Designing a Helical Minibinder for a DUF4777 Protein

A binder at this site had to cover nonpolar side chains while also accommodating arginines and exposed loop backbone, polar groups that are costly to take out of water without a partner. The target was a DUF4777 domain-containing protein from the obscura subgroup, possibly a single domain of it.

Target sequence: MTSCFNISSLNQLWPVDPRLLTQSILFVVMDGRGPMTDTEIIASVGARHHRSDPDFKRQVRELLREIVSLGSLRRKQNLYSLPGQRLSKQHRAQ

The starting binder had 83 residues and met the target with two helices.

Starting binder sequence: MSDEEIEEIREDIREIQEVIARLEERLRRLRARRARLERQPGPGPGSEEERREIEFLIDMLEMMIKYLKYYMARYKLILFRAS

In silico complex, binder last:
């Protein structure tokens, strides 16, 4: 019935435990100074997990889609942010 | 801090609260589904996979709610100090 919750694909052999990776993604976005691209998130989370291989990058992108689908992150123009994260004031300051 | 900046932070907090409420509703529904599956006689291959999926989603939602509440608390501290 639910078409946007394809988290069962996380039962596949993934490079990192999806629970740990989700925790890392949320932490990185929360600790950041503003919205981040998928590339920036991949780099930051990759440093934490000592990985930069294509399979890891694909895992992060897949998990980002699921996290956005679940509702804890927003995606806008390839930028990922927490709900309530102030974008307009940071954009002007940048 | 200006009155406009304070109101912007209050609006941000309301947005976070709305998202938390939606996640908590999804969590309640998943917990109810888990309970229904636990009442079914005998485990089957499809049933065990569904149970594992539901447990994973529950873990994810609990984690997401915890992080959003922490994030919201940072905004509430800013408002407290501005008062």
């Amino acid at each position: 019935m639910t078409s946007c919750f394809n988290i069962s694909s996380l039962n596949q052999l993934w490079p990192v435990d999806p629970r740990l990776l989700t925790q890392s993604i949320l932490f990185v976005v929360m600790d950041g100074r503003g919205p981040m691209t998928d590339t920036e998130i991949i780099a930051s989370v990759g440093a934490r997990h000592h990985r930069s291989d294509p399979d890891f990058k694909r895992q992060v992108r897949e998990l980002l889609r699921e996290i956005v689908s679940l509702g804890s992150l927003r995606r806008k123009q390839n930028l990922y942010s927490l709900p309530g994260q102030r974008l307009s004031k940071q954009h002007r300051a940048q | 801090m200006s009155d406009e900046e304070i109101e912007e932070i209050r609006e941000d907090i309301r947005e976070i609260q709305e998202v938390i409420a939606r996640l908590e509703e999804r969590l309640r529904r998943l917990r109810a589904r888990r309970a229904r599956l636990e009442r079914q006689p005998g485990p089957g291959p499809g049933s065990e996979e569904e149970r594992r999926e539901i447990e994973f989603l529950i873990d994810m939602l609990e984690m997401m709610i915890k992080y959003l509440k922490y994030y919201m608390a940072r905004y509430k501290l800013i408002l407290f100090r501005a008062s």

Every structure and effect described here came from computational prediction, and none was measured. Each round applied mutations to the best design so far and was judged against it.

1. With E5Q and D59K, binding was predicted to weaken, and both mutations were dropped. Position 5, in the binder's first helix, had no lasting contact in either form. Asp59, in the second helix, had formed a salt bridge with the target's Arg19, whereas lysine merely lay against that arginine. Replacing an attraction with neighboring positive charges probably accounted for the loss.

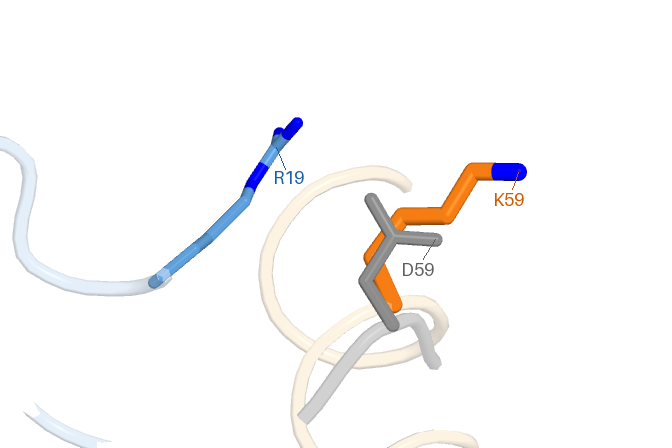
D59K beside the target's Arg19, with the old side chain in gray, the new one in orange and target residues in blue. In every panel, a dashed line is a polar contact in that particular model; a bond that most other predictions lack is treated as absent in the text.

2. The modelled effect of E53L and F56L, both in the second helix, was improved target engagement. Glu53 had only grazed the target's Ser8 and Asn11, but leucine packed against its Phe5 and Leu10. Leu56 kept the phenylalanine's contacts with target Pro18 and Arg19 and exchanged Leu10 for Phe5. The pair may have covered this largely nonpolar patch better, and both were carried forward.

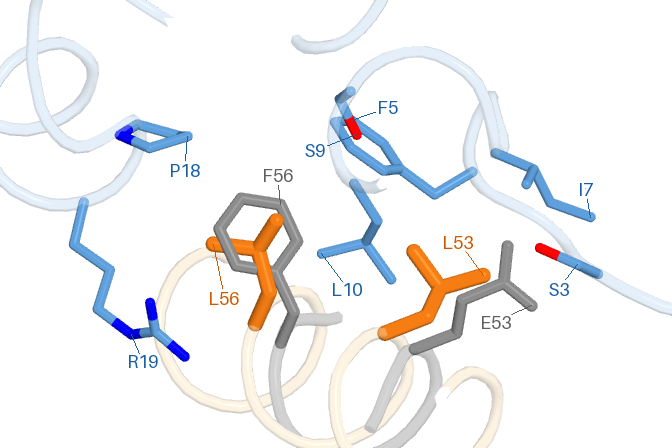
F56L and E53L with target residues including Phe5, Leu10, Pro18 and Arg19.

3. Predicted affinity for the E8F, L57F, M64D variant fell sharply, and it was discarded. Phe8 in the first helix found no steady partner, while Phe57 in the second kept target Leu70 and added Ile7. Nearby, Met64 had nestled against the target's Ile67, Leu70 and Ser72. Aspartate reached only Ser72, and its hydrogen bond there was probably poor compensation for placing a charge among nonpolar groups.

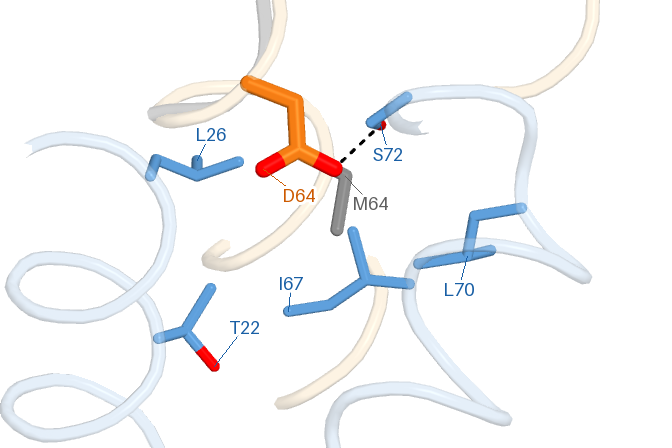
M64D among the target's Thr22, Leu26, Ile67, Leu70 and Ser72.

4. The second-helix pair R52K and L57M had an unfavorable computed effect on binding and was not kept. Binder residue 52 only brushed the target's Leu10, whether arginine or lysine. Methionine at 57 lay against target Phe5 instead of Leu70. Trading one nonpolar partner for another did not clearly explain the decline.

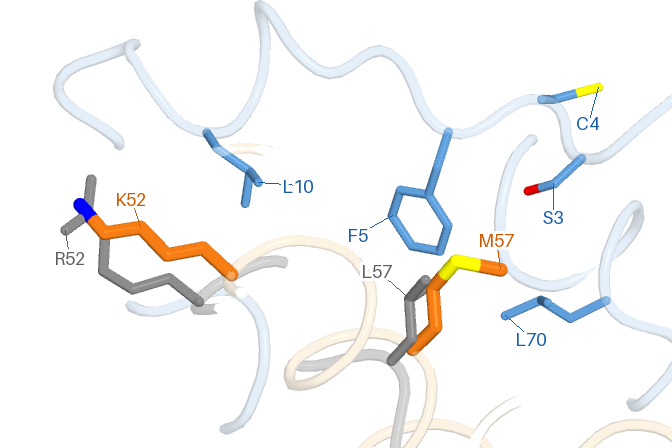
L57M and R52K near the target's Phe5, Leu10 and Leu70.

5. With E49Q, L53D and M60I in the second helix, binding was expected to hold roughly steady, so the best design so far remained. Gln49 lost the glutamate's hydrogen bond to target Asn11, and Asp53 gave up Phe5 and Leu10, just skimming Ile7. Ile60 touched target Phe5 as methionine had. The tie suggested that the leucine at binder position 53 was dispensable.

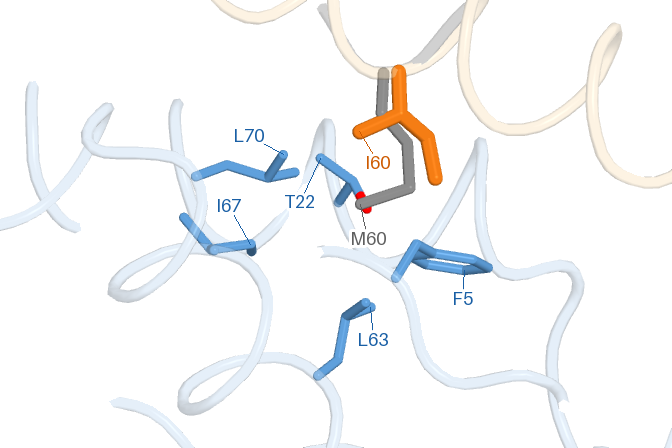
M60I with the target's Phe5, Thr22, Leu63, Ile67 and Leu70.

6. Modelled engagement improved with E49Q and Y71F, near opposite ends of the second helix, and both were retained. This time Gln49 preserved the hydrogen bond to target Asn11 and also packed against Ile7. Phe71 met the same target residues as tyrosine: Met30, Leu82 and Gln85. The ring evidently needed no hydroxyl, although the gain could not be assigned to either mutation alone.

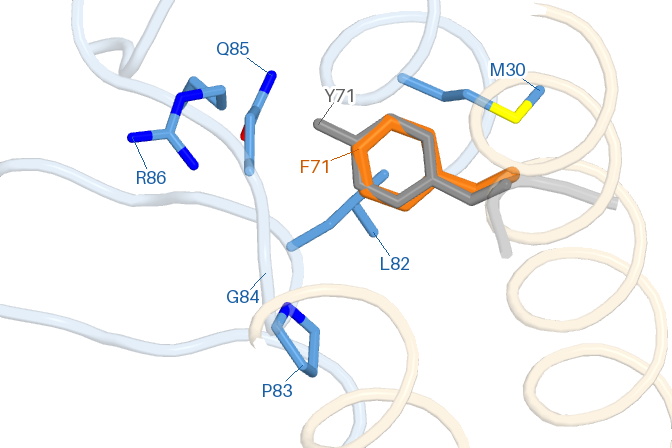
Y71F beside the target's Met30 and its loop from Leu82 to Arg86.

7. Predicted affinity dropped steeply for R52E, L61K and R74A, all in the second helix, and they were rejected. Residue 52 stayed peripheral. Leu61 had rested on the target's Leu70, which lysine scarcely reached, and Ala74 could not replace the arginine's hydrogen bond to the target's Met30 backbone. Binder Arg26 also lost its bond to the Leu70 backbone. Disruption around Leu70 plausibly contributed.

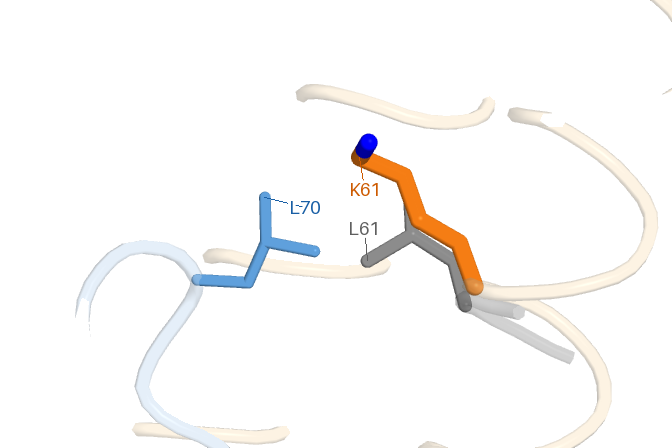
L61K next to the target's Leu70.

8. The combination L23V, M64R and F71M was computed to be strongly unfavorable and was abandoned. Previously, first-helix Leu23 had touched target Gly71, while second-helix Met64 and Phe71 had covered the patches around target Ile67 and Met30. The variant could not be placed reliably, so its contacts were unknown. A charge at position 64 was one possible cause, and loss of the aromatic ring another.

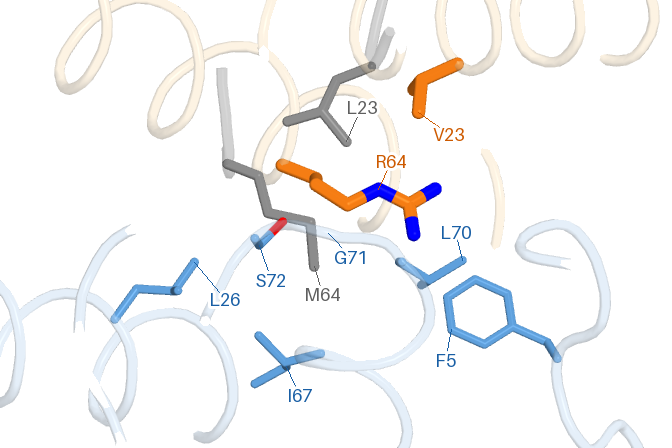
M64R and L23V with target residues including Leu26, Ile67, Leu70, Gly71 and Ser72.

9. With R26K and F71Y, predicted binding barely changed, and neither was adopted. In the first helix, Arg26 had hydrogen-bonded to the backbone of target Ser69 and Leu70. Lysine kept the Leu70 bond and packed against target Met1. Tyr71 reproduced the phenylalanine's contacts, suggesting that either ring suited this position.

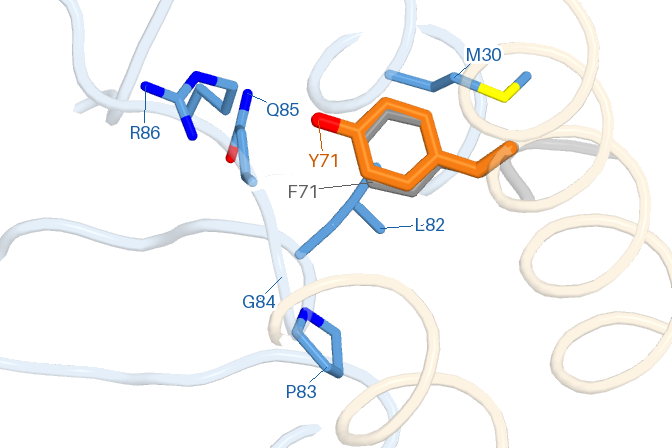
F71Y with the target's Met30, Leu82, Gln85 and neighboring loop residues.

10. L56M and L57W, adjacent in the second helix, left modelled engagement comparable and were not carried forward. Met56 kept target Pro18 and Arg19, touching Leu10 in place of Phe5. Trp57 kept Leu70 and exchanged Ser3 for Phe5 and Glu66. Extra packing may have been offset by the loss of binder Arg26's backbone bonds and of the salt bridge from binder Asp12 to target Arg86.

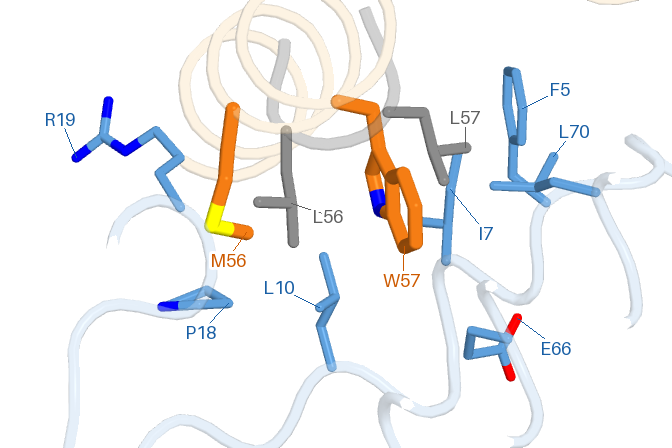
L56M and L57W with target residues including Phe5, Pro18, Arg19, Glu66 and Leu70.

11. Predicted affinity for the second-helix variant L53K, E55L, M63E was far lower, and it was set aside. Lys53 shifted from target Phe5 and Leu10 to Ile7, and Leu55 made no lasting contact. Met63 had spanned the target's Arg19, Thr22 and Gln23, whereas glutamate engaged only Arg19. It gained a salt bridge there, but this apparently could not offset the lost packing.

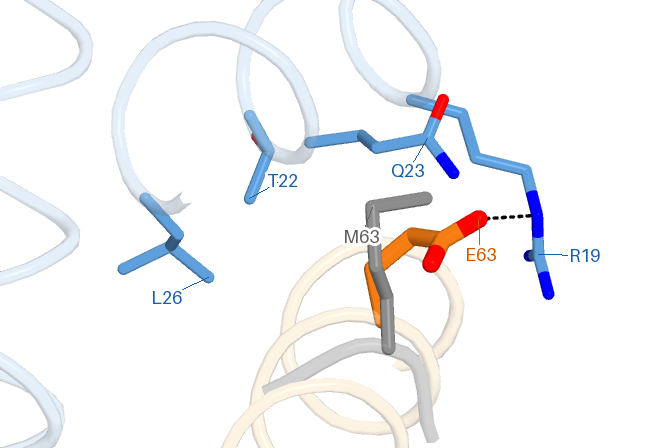
M63E facing the target's Arg19, Thr22, Gln23 and Leu26.

12. The computed effect of I16V and M63R on binding was unfavorable, so both were dropped. First-helix residue 16 stayed at the fringe of target Pro83 and Gly84. Arg63 hydrogen-bonded to target Gln23 but lost Thr22 and brought a positive charge against Arg19. With variants of both charges faring poorly, position 63 seemed to prefer a nonpolar side chain.

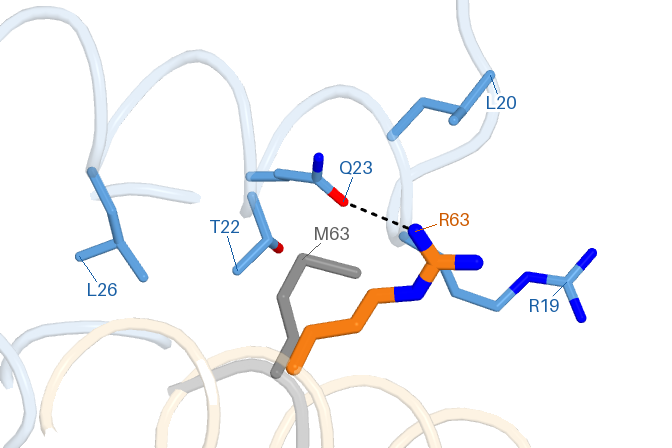
M63R beside the target's Arg19, Leu20, Thr22, Gln23 and Leu26.

13. With L57E and R74Q in the second helix, binding was predicted to weaken, and the pair was discarded. Leu57 had packed against target Ser3 and Leu70, which glutamate only grazed. Gln74 lost the bond to the target's Met30 backbone, and binder Arg26 released the backbone of Ser69 and Leu70. A carboxylate was probably a poor neighbor for Leu70, though its effect was not isolated.

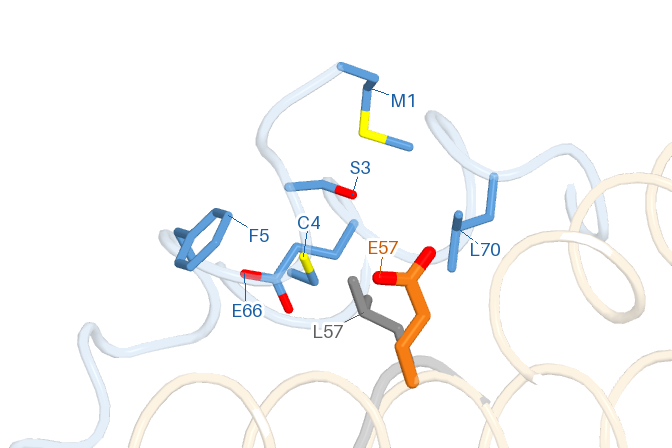
L57E near target residues including Ser3, Cys4, Glu66 and Leu70.

14. Engagement was modelled as essentially unchanged by Q49A and E50N, early in the second helix, and neither was kept. Alanine gave up Gln49's packing on target Ile7 and its hydrogen bond to Asn11, while Asn50 lost the glutamate's faint touch on Ile7. These edge contacts therefore appeared to contribute little.

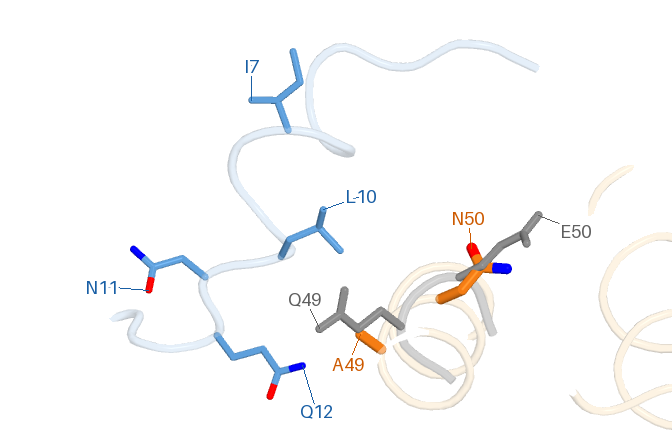
Q49A and E50N near the target's Ile7, Leu10, Asn11 and Gln12.

15. Predicted affinity fell heavily with the second-helix mutations L53F and L68K, which were rejected. Leu53 had met target Phe5 and Leu10, and Leu68 had sat against Ser72 and Pro83. No trustworthy complex emerged for the variant. Burying a lysine beside the proline could have been costly, although crowding by the binder's new phenylalanine could not be excluded.

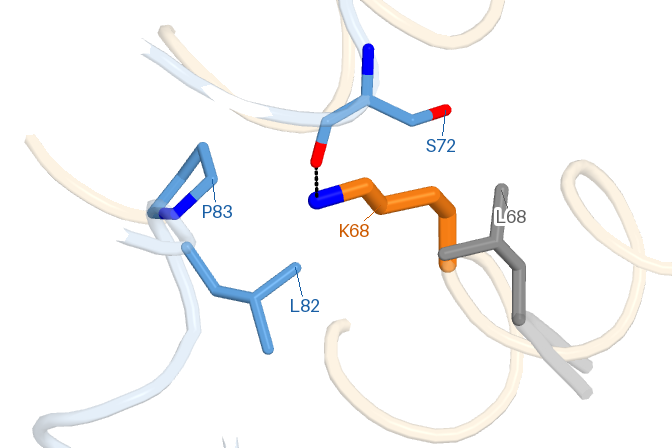
L68K with the target's Ser72, Leu82 and Pro83.

16. D59E, M64V and Y75T in the second helix were computed to be highly unfavorable and were dropped. Glu59 preserved the salt bridge to target Arg19. Val64 touched target Leu26 and Ser72 but no longer reached Ile67 or Leu70. Thr75 lost the tyrosine's packing and backbone hydrogen bonds at target Gly84 and Arg86. The shorter side chains at 64 and 75 probably lacked the necessary reach.

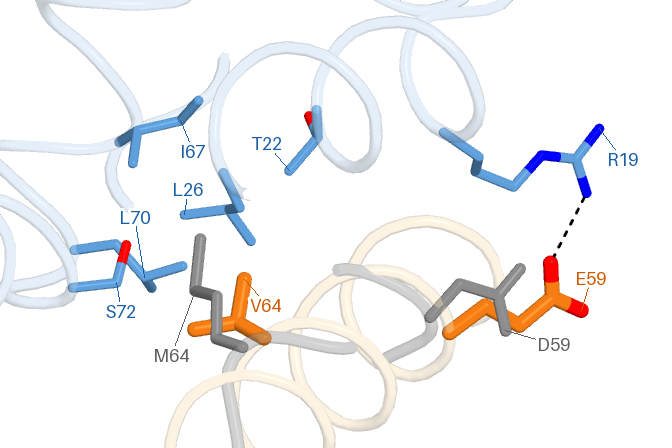
M64V and D59E with target residues including Arg19, Leu26, Ile67, Leu70 and Ser72.

17. With L53D, M63I and Y75H in the second helix, binding was predicted to improve, and all were retained. Asp53 left target Phe5 and Leu10 to pack against Ile7 and Ser8 and hydrogen-bond to Asn11. Ile63 kept nonpolar contact with target Arg19 and Gln23, and His75 preserved the bond to the Gly84 backbone. Binder Arg74's bond to Met30 disappeared, so it was apparently not essential. No single mutation could be credited, particularly as L53D had also featured in the tie of round 5.

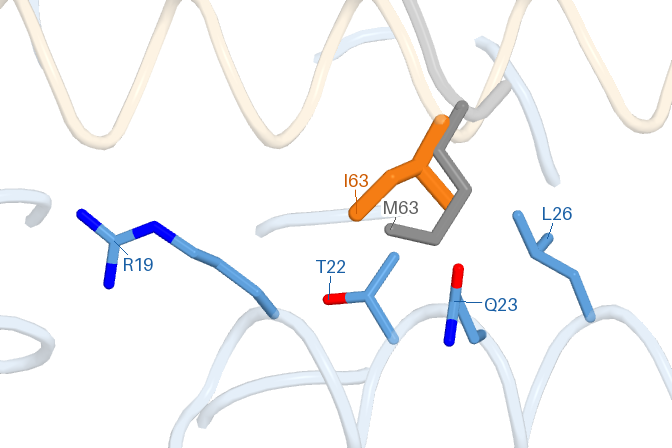
M63I against the target's Arg19, Thr22, Gln23 and Leu26.

The design from round 17 was the best overall. It differed from the start by E49Q, E53D, F56L, M63I, Y71F and Y75H, had a confidently modelled interface and was predicted to bind far better.

Final binder sequence: MSDEEIEEIREDIREIQEVIARLEERLRRLRARRARLERQPGPGPGSEQERRDIELLIDMLEIMIKYLKYFMARHKLILFRAS

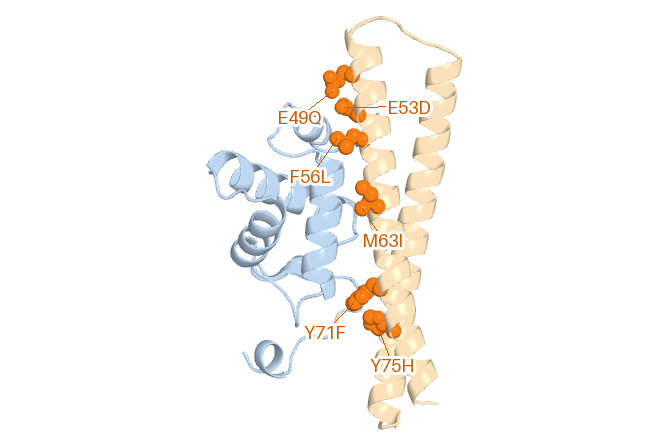
The final complex, with the target in pale blue, the binder in pale orange and side chains differing from the start as orange spheres.

Although mutations were always tested in groups, the predictions favored a nonpolar center along the binder's second helix. Met64 reached the target's Leu26, Ile67 and Leu70, and every variant with a charged or shorter residue there fared far worse. They also favored leucine at binder position 68 against target Pro83, an aromatic ring at 71 against Met30 and Leu82, and nonpolar residues at 56, 57, 61 and 63. Binder Tyr67, never varied, covered the target's Gln23, Leu26, Phe27 and Met30.

Around this center, the favored design placed acidic groups opposite the target's arginines: Asp59 at Arg19 and the untested Asp12 and Glu15 at Arg86 and Arg74. Hydrogen-bond donors addressed the target's backbone, with arginine or lysine at binder position 26 for Leu70 and histidine or tyrosine at 75 for Gly84. Peripheral positions 49 and 50 were permissive, and 53 accepted leucine or aspartate. The predictions disfavored positive charge facing the target's Arg19, shortened side chains that no longer reached their partners, and charges in the nonpolar center, even when these gained a hydrogen bond or salt bridge.